# Designing a minibinder against an HTH hxlR-type domain-containing protein

The target is an HTH hxlR-type domain-containing protein from Pseudomonadota.

Target sequence, possibly a single domain: MNQIIKLNITSKAKSHCPISFAAEVIADHWSVLVLRDIVIHNRRSFNSILINNNENISSATLAKRLKRMCDLELLCTSDDPTHSQRKIYSLTSKGMDLVPIMVEMFRFGKKHTAPSPTATSSAATSPTATSIPENMKRPLSSYEENLFEDLRLTHLNHAENTI

Starting binder: GEREEARELLEEALRQYEEREANGNGLSPEDEEEFDMLILFAEIRINQGSPESYRFAIEYLEAALEILRRN

The two are predicted to dock like this:
């Protein structure tokens, strides 16, 4: 037995690297943007994603990414009882583990890009009153935890709106 | 209603933030991160589209506006 055979052990360890497995999803440009559309923009059907995607995803690309994420058990589909041909895409319990990762990607992007107007989806100027109730002082982590739990319940129940 | 109120608060928060940046009065890194996260969470809530989600968005946006006022 040769001590250099560690190369085989190292090679096995590298092939089982969890970051490498995760990168099959989070390092794919279109998969991340489709997940963003589902999670942040609540676009839960093929057509709602296709029509509203800010980066102009093609239907062929969208179909491939949705199928792949379903095959990986990150997304699932359910039938829309009011529209027989419309499928609703929801995160699975496994897929919900991607939400904190997307939030960290947002933090990275905000921290390291110039102060540029990002999405113009709903920004406008308005002289609205800004009184803040003093009894609404909560830590940011509490808001985050509440939101993630609501998203989890909504998606695991296949609901398009919060329950 | 609450949908319009949430959208108006979002627009106001972004307007005040942009004015601070334009005037060189940017937030500290810690306050800016908190502000940015509250805006993201509010956008998610507005996109959920229910009356309850709009109330959560308003709460987040009022917290974001407080960050701007205390600085």
């Amino acid at each position: 037995m040769n001590q250099i055979i560690k190369l085989n052990i190292t090679s096995k360890a590298k092939s089982h690297c969890p970051i490498s497995f995760a990168a099959e999803v989070i390092a794919d440009h279109w998969s991340v943007l489709v997940l963003r559309d589902i999670v942040i923009h609540n676009r839960r059907s093929f057509n709602s994603i296709l029509i509203n995607n800010n980066e102009n995803i093609s239907s062929a690309t969208l179909a491939k990414r949705l199928k792949r994420m379903c095959d990986l058990e990150l997304l699932c589909t359910s039938d829309d009882p009011t529209h027989s041909q419309r499928k609703i895409y929801s995160l699975t319990s496994k897929g919900m583990d991607l939400v904190p990762i997307m939030v960290e990607m947002f933090r990275f992007g905000k921290k390291h890009t110039a102060p540029s107007p990002t999405a113009t989806s709903s920004a406008a100027t308005s002289p609205t009153a800004t009184s803040i109730p003093e009894n609404m002082k909560r830590p940011l982590s509490s808001y985050e935890e509440n939101l993630f739990e609501d998203l989890r319940l909504t998606h695991l129940n296949h609901a398009e709106n919060t329950i | 209603g609450e949908r319009e109120e949430a959208r108006e608060l979002l627009e106001e928060a972004l307007r005040q933030y942009e004015e601070r940046e334009a005037n060189g009065n940017g937030l500290s890194p810690e306050d800016e991160e908190e502000f940015d996260m509250l805006i993201l969470f509010a956008e998610i809530r507005i996109n959920q589209g229910s009356p309850e989600s709009y109330r959560f968005a308003i709460e987040y946006l009022e917290a974001a506006l407080e960050i701007l006022r205390r600085n």

All structures and binding changes described here come from computational prediction rather than measurement.

## Design 1

Q: Would L to D at position 40 and F to M at position 41 make the starting binder hold the target any differently?

A: Yes, predicted binding is far weaker, so the start remains the current lead. In the binder's second helix, L40 rests against target I40 and F106, and F41 against target L140, E144 and L147. The variant has no reliable placement, plausibly because aspartate brings a charge onto a greasy surface, though losing the ring may also matter.

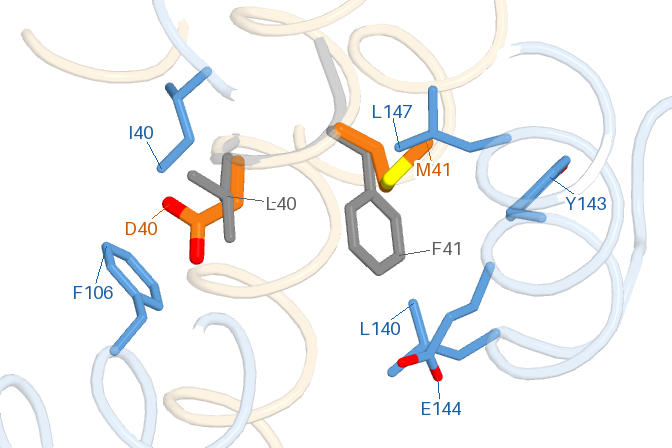
L40D and F41M laid onto the earlier pose near target I40, F106, L140 and L147, with old side chains gray, new ones orange and target residues blue. These views use one predicted model apiece and draw its polar contacts as dashes; a bond that most other predictions lack is treated as absent in the text.

## Design 2

Q: What is the verdict on E to L at position 43 with I to Y at position 44?

A: Strongly detrimental, the model says. In helix 2, binder L43 meets target I40 more fully than glutamate does, but Y44 leaves that residue and hydrogen bonds to target D150 and the L151 backbone. The binder shifts, and its L38 and F41 lose target L140. Tyrosine may be too bulky here.

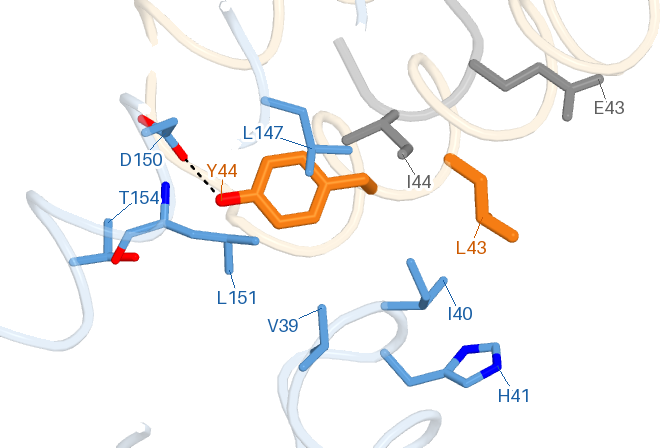
E43L and I44Y near target I40, L147, D150 and L151.

## Design 3

Q: What consequence do L to F at position 40 and Q to L at position 48 have for binding?

A: Predicted binding becomes stronger, and this design becomes the current lead. Binder F40 keeps target I40 and F106 and also reaches V103. Further along helix 2, position 48 trades target T162 for L151 as the pose adjusts. Both substitutions plausibly bury more nonpolar surface, but their contributions cannot be separated.

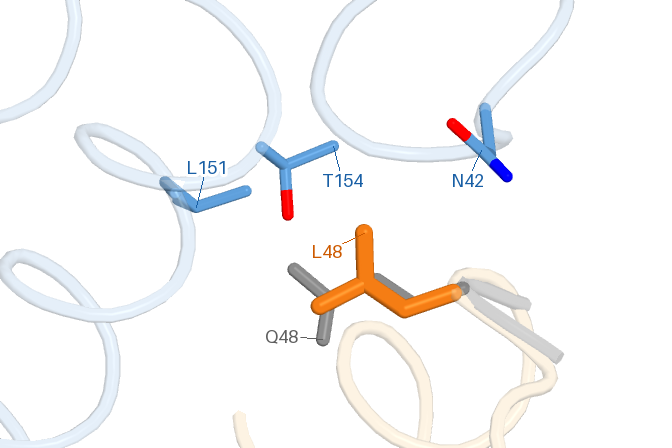
Q48L near target N42, L151 and T154, with the old binder laid onto the new pose.

## Design 4

Q: I'm curious: do I to L at position 44 and F to Q at position 56 leave the target bound more firmly?

A: No, less firmly in the prediction. Binder L44 keeps target I40 and L147 and adds L151, while position 56, in helix 3, only grazes target D150 either way. The binder moves, and its Y60 loses a hydrogen bond to the target L147 backbone. These contacts offer no clear explanation.

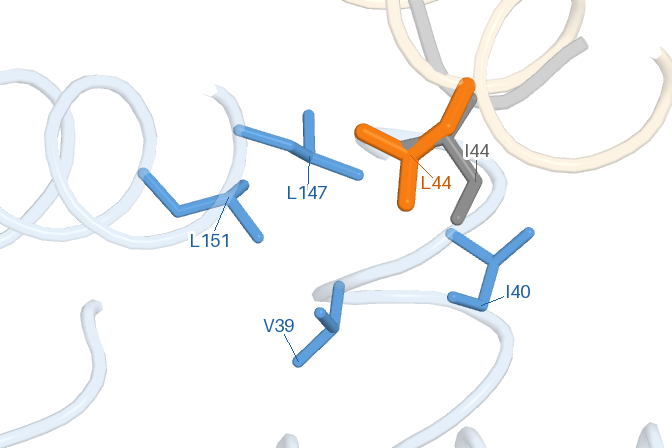
I44L among target V39, I40, L147 and L151.

## Design 5

Q: Would L to Y at position 10 and F to H at position 56 change binding relative to the current lead?

A: Yes, binding is predicted to strengthen, and both substitutions join the current lead. Binder position 10, in helix 1, has no lasting target contact before or after, and H56 merely brushes target D150, as phenylalanine does. The pose shifts and binder Y60 loses the same hydrogen bond as in design 4, so the contacts leave the gain unexplained.

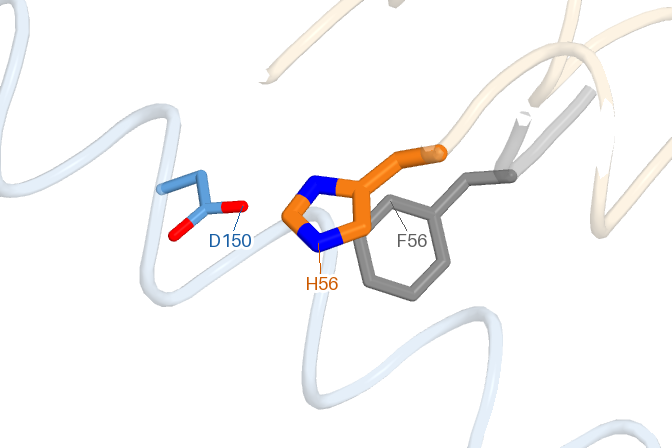
F56H beside target D150.

## Design 6

Q: What is the verdict on L to K at position 27 with Y to F at position 60?

A: Highly detrimental to predicted binding. In helix 3, binder Y60 lies against target Y143 and hydrogen bonds to its backbone. Phenylalanine keeps the packing but lacks the hydroxyl for that bond. This may contribute, although the substitution at binder loop position 27, which makes no stable target contact in either form, could act indirectly.

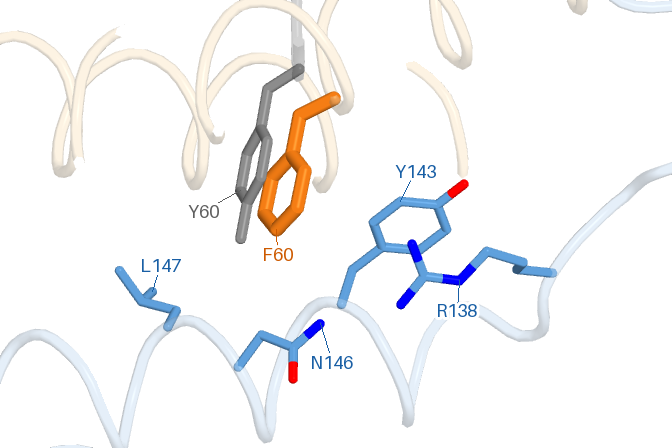
Y60F near target R138, Y143, N146 and L147.

## Design 7

Q: How do E to R at position 8 and A to H at position 63 affect binding?

A: Modelled binding becomes much weaker. Binder position 8, in helix 1, engages the target in neither form. In helix 3, binder A63 sits against target Y143, and histidine keeps that contact while adding a hydrogen bond. The larger ring may fit awkwardly, but the contacts alone do not account for the loss.

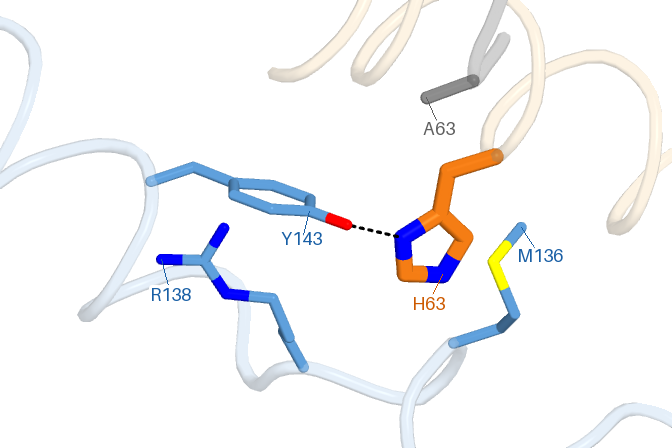
A63H near target M136, R138 and Y143.

## Design 8

Q: I wonder, do Y to A at position 60 and A to H at position 63 give a firmer hold than the current lead has?

A: No, the computed hold is far looser. Binder A60 still touches target Y143 but loses the bond to its backbone, while binder H63 hydrogen bonds to that tyrosine. The pose shifts, parting binder I44 from target L151. The new bond apparently cannot make up for these changes.

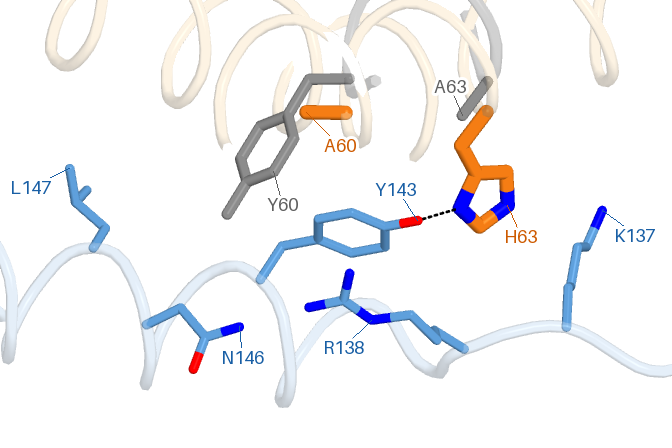
Y60A and A63H near target R138, Y143 and L147.

## Design 9

Q: Would F to I at position 41 and Y to S at position 60 make any difference to binding?

A: Yes, it is predicted to weaken. Binder I41 gives up target V103 and L140 while gaining Y143, and binder S60 loses the bond to the target Y143 backbone. Both smaller side chains probably lack reach, though it is unclear why the penalty is milder than in designs 6 and 8.

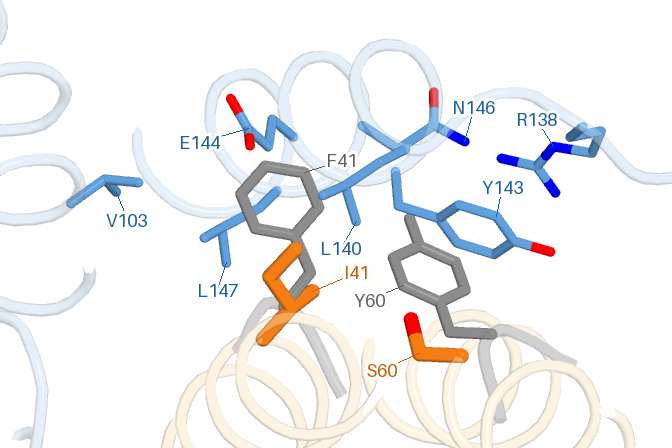
F41I and Y60S near target V103, L140, Y143 and L147.

## Design 10

Q: What is the verdict on E to L at position 34 with D to N at position 36?

A: Detrimental, by prediction. Early in helix 2, binder E34 forms a salt bridge with target K137, which leucine exchanges for packing against target P133, M136 and L140. Binder position 36 touches target K110 either way. Removing negative charges near these lysines may cost more than the added packing returns.

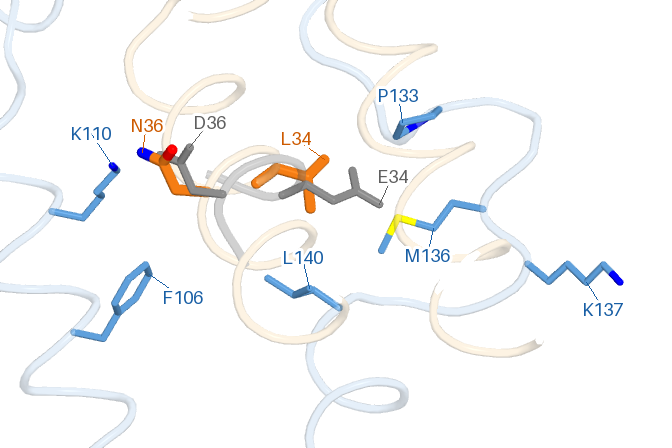
E34L and D36N near target K110, P133, M136, K137 and L140.

## Design 11

Q: What consequence do E to M at position 33 and F to Y at position 40 have?

A: Predicted binding falls sharply. In helix 2, binder M33 lies along target R107, K110 and K111 but cannot keep glutamate's salt bridge to R107. Binder Y40 loses target V103, perhaps because its hydroxyl suits that nonpolar patch poorly. A new salt bridge between binder D36 and target K110 does not rescue the design.

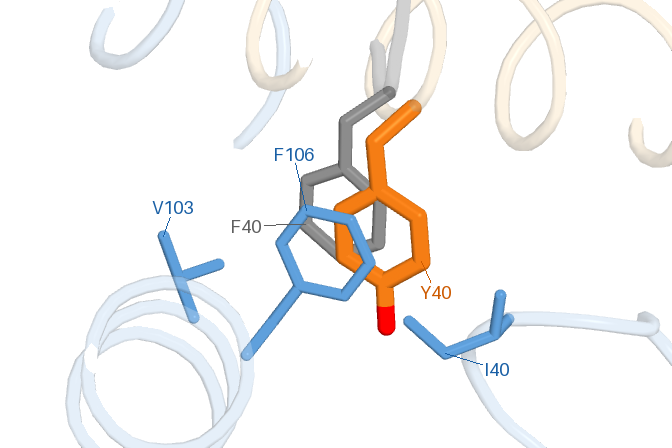
F40Y beside target I40, V103 and F106.

## Design 12

Q: I'd welcome your insight: is the target held more firmly with D to E at position 36 and F to H at position 41?

A: No, far less firmly in the model. Binder E36 gains a salt bridge with target K110, but H41 loses target V103 and L140. Binder M37 and L38 also come away from target L140. The smaller, more polar ring seems a poor match for this hydrophobic patch.

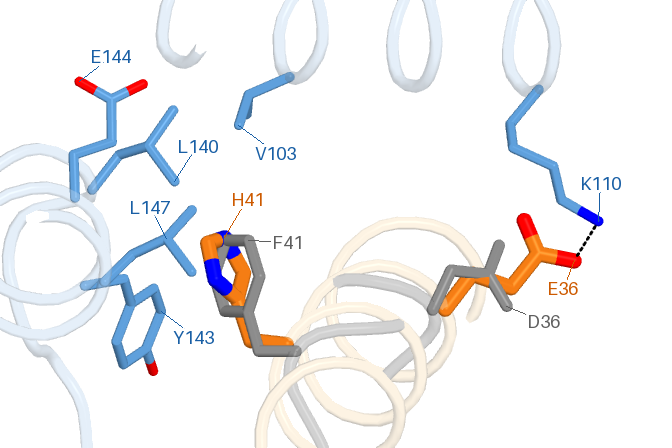
D36E and F41H near target V103, K110, L140 and Y143.

## Design 13

Q: Would P to R at position 29 and F to H at position 41 alter binding?

A: Yes, it is expected to be much weaker. Binder H41 again loses target V103 and L140. At the start of helix 2, where proline has no persistent target contact, binder R29 touches target I132 but sits near the likewise positive K111. Repulsion may compound the lost packing.

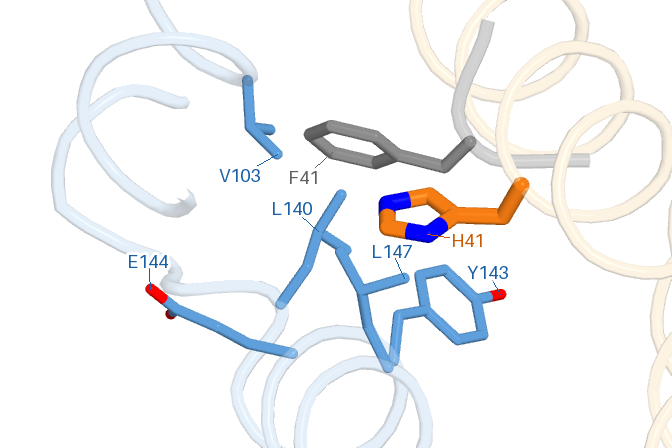
F41H among target V103, L140, Y143, E144 and L147.

## Design 14

Q: What is the verdict on E to Y at position 33 with E to K at position 59?

A: Very detrimental, as computed. Binder Y33 still touches target R107, but a hydrogen bond replaces the salt bridge. In helix 3, binder E59 pairs with target R138, whereas lysine finds no lasting partner. These target arginines appear to prefer acidic neighbors.

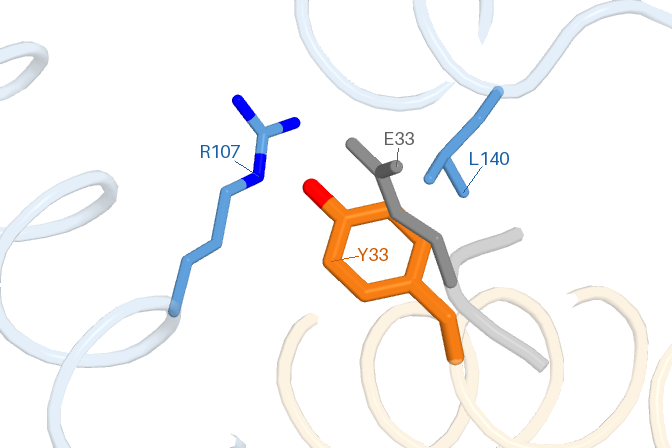
E33Y near target R107 and L140.

## Design 15

Q: What happens to binding with E to K at position 33 and I to E at position 44?

A: It is predicted to weaken greatly, and no dependable pose emerges. Lysine reverses the charge that pairs with target R107, and glutamate replaces an isoleucine nestled among target I40, L147 and L151. Either repulsion or a buried charge could be responsible.

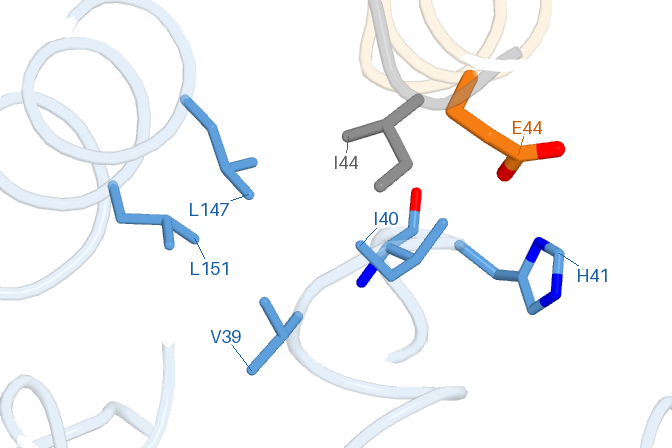
I44E near target I40, L147 and L151.

## Design 16

Q: I'm curious: do F to L at position 41 and N to H at position 47 tighten the current lead's grip?

A: No, the modelled grip is far weaker. Binder L41 is still hydrophobic, yet loses target V103 and L140, suggesting that shape matters too. Late in helix 2, binder H47 keeps its backbone bond to target N42 but swaps a hydrogen bond to the target I40 backbone for one to target H41.

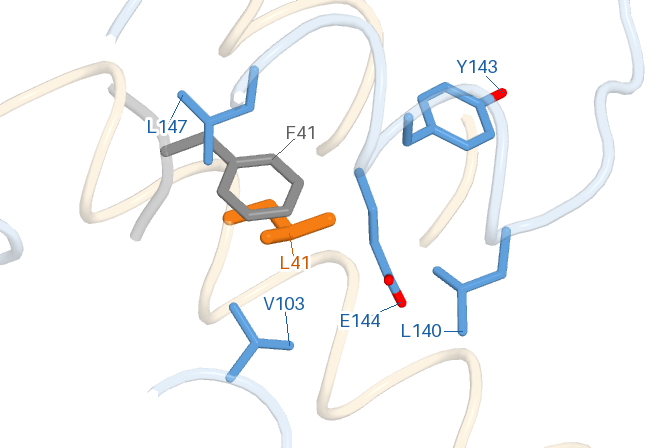
F41L among target V103, L140, Y143, E144 and L147.

## Design 17

Q: Would I to R at position 44 and L to E at position 48 leave the target bound any differently?

A: Yes, far more weakly by prediction, with no trustworthy placement of the binder. In the current lead, I44 and L48 both cover target L151, and I44 also meets target I40 and L147. Charged replacements would probably pay heavily to shed their water against this surface.

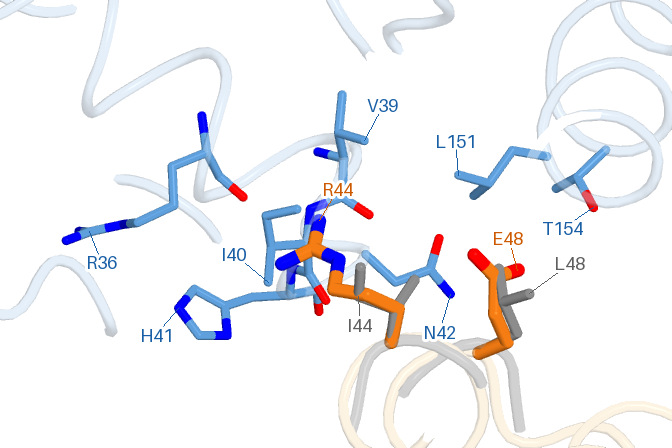
I44R and L48E laid onto the earlier pose near target I40, N42, L151 and T154.

## Design 18

Q: What is the verdict on F to I at position 40 with I to F at position 44?

A: Severely detrimental in the model, which cannot place the binder with confidence. The exchange preserves composition, but removes the ring beside target V103 and F106 and puts one beside target L147 and L151. Each site seems to need a particular shape as well as hydrophobicity.

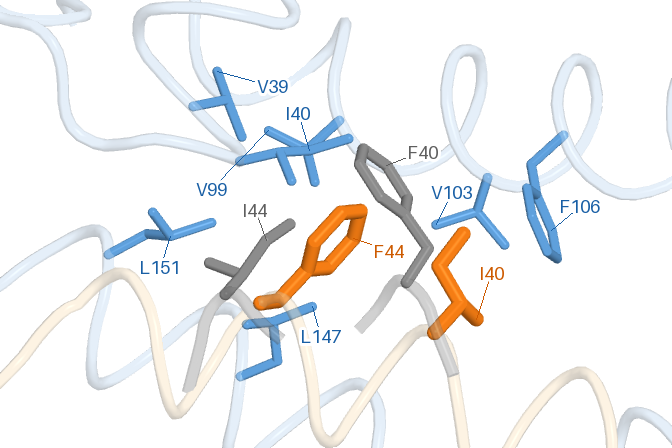
F40I and I44F near target V103, F106, L147 and L151.

## Design 19

Q: What consequence do F to R at position 41 and E to D at position 59 have?

A: Computed binding becomes far weaker, and the pose is uncertain. Arginine brings a charge where binder F41 meets target V103, L140 and L147, a likely mismatch despite nearby target E144. Aspartate stays negative but may be too short for the salt bridge to target R138.

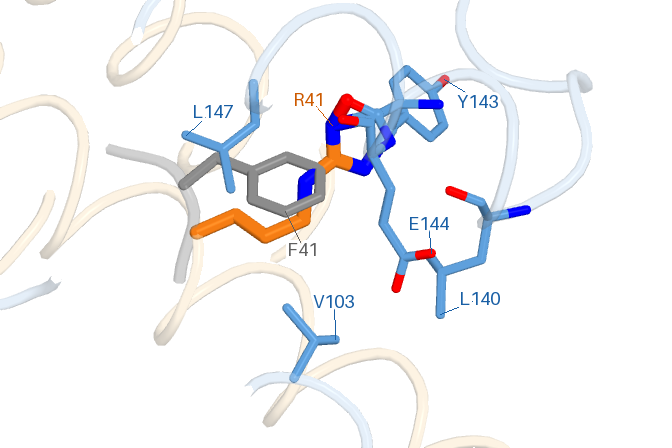
F41R among target V103, L140, Y143, E144 and L147.

## The final design and what the target favors

Design 5 is the best overall, with a confidently modelled interface and far stronger predicted binding than the start. It carries L to Y at position 10, L to F at 40, Q to L at 48 and F to H at 56.

Final binder: GEREEARELYEEALRQYEEREANGNGLSPEDEEEFDMLIFFAEIRINLGSPESYRHAIEYLEAALEILRRN

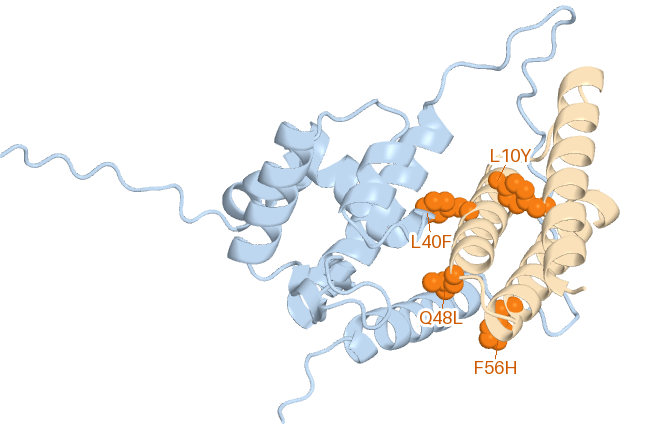
The final complex, with the target pale blue, the binder pale orange and side chains that differ from the start as orange spheres.

Because substitutions come in pairs, preferences at single positions are inferences. The predictions favor a closely fitted hydrophobic face on binder helix 2: phenylalanine at 40 against target I40, V103 and F106, phenylalanine at 41 against target V103, L140 and L147, and isoleucine at 44 and leucine at 48 around target L151. Binder M37 and L38 extend this face but are never varied.

Around it, the predictions favor binder glutamates at 33, 34 and 59, facing target R107, K137 and R138 respectively. Binder R45, also never varied, pairs with target D150, and binder N47 bonds to the target I40 backbone. Target Y143 appears best served by a hydrogen-bonding tyrosine at binder position 60 and a small alanine at 63. Binder Y10 and H56 are favored together for no evident reason.

The predictions argue against charged or more polar side chains on the hydrophobic face, aromatic bulk at binder position 44, replacing binder F41, and giving up the surrounding salt bridges, even in exchange for extra packing or a new hydrogen bond.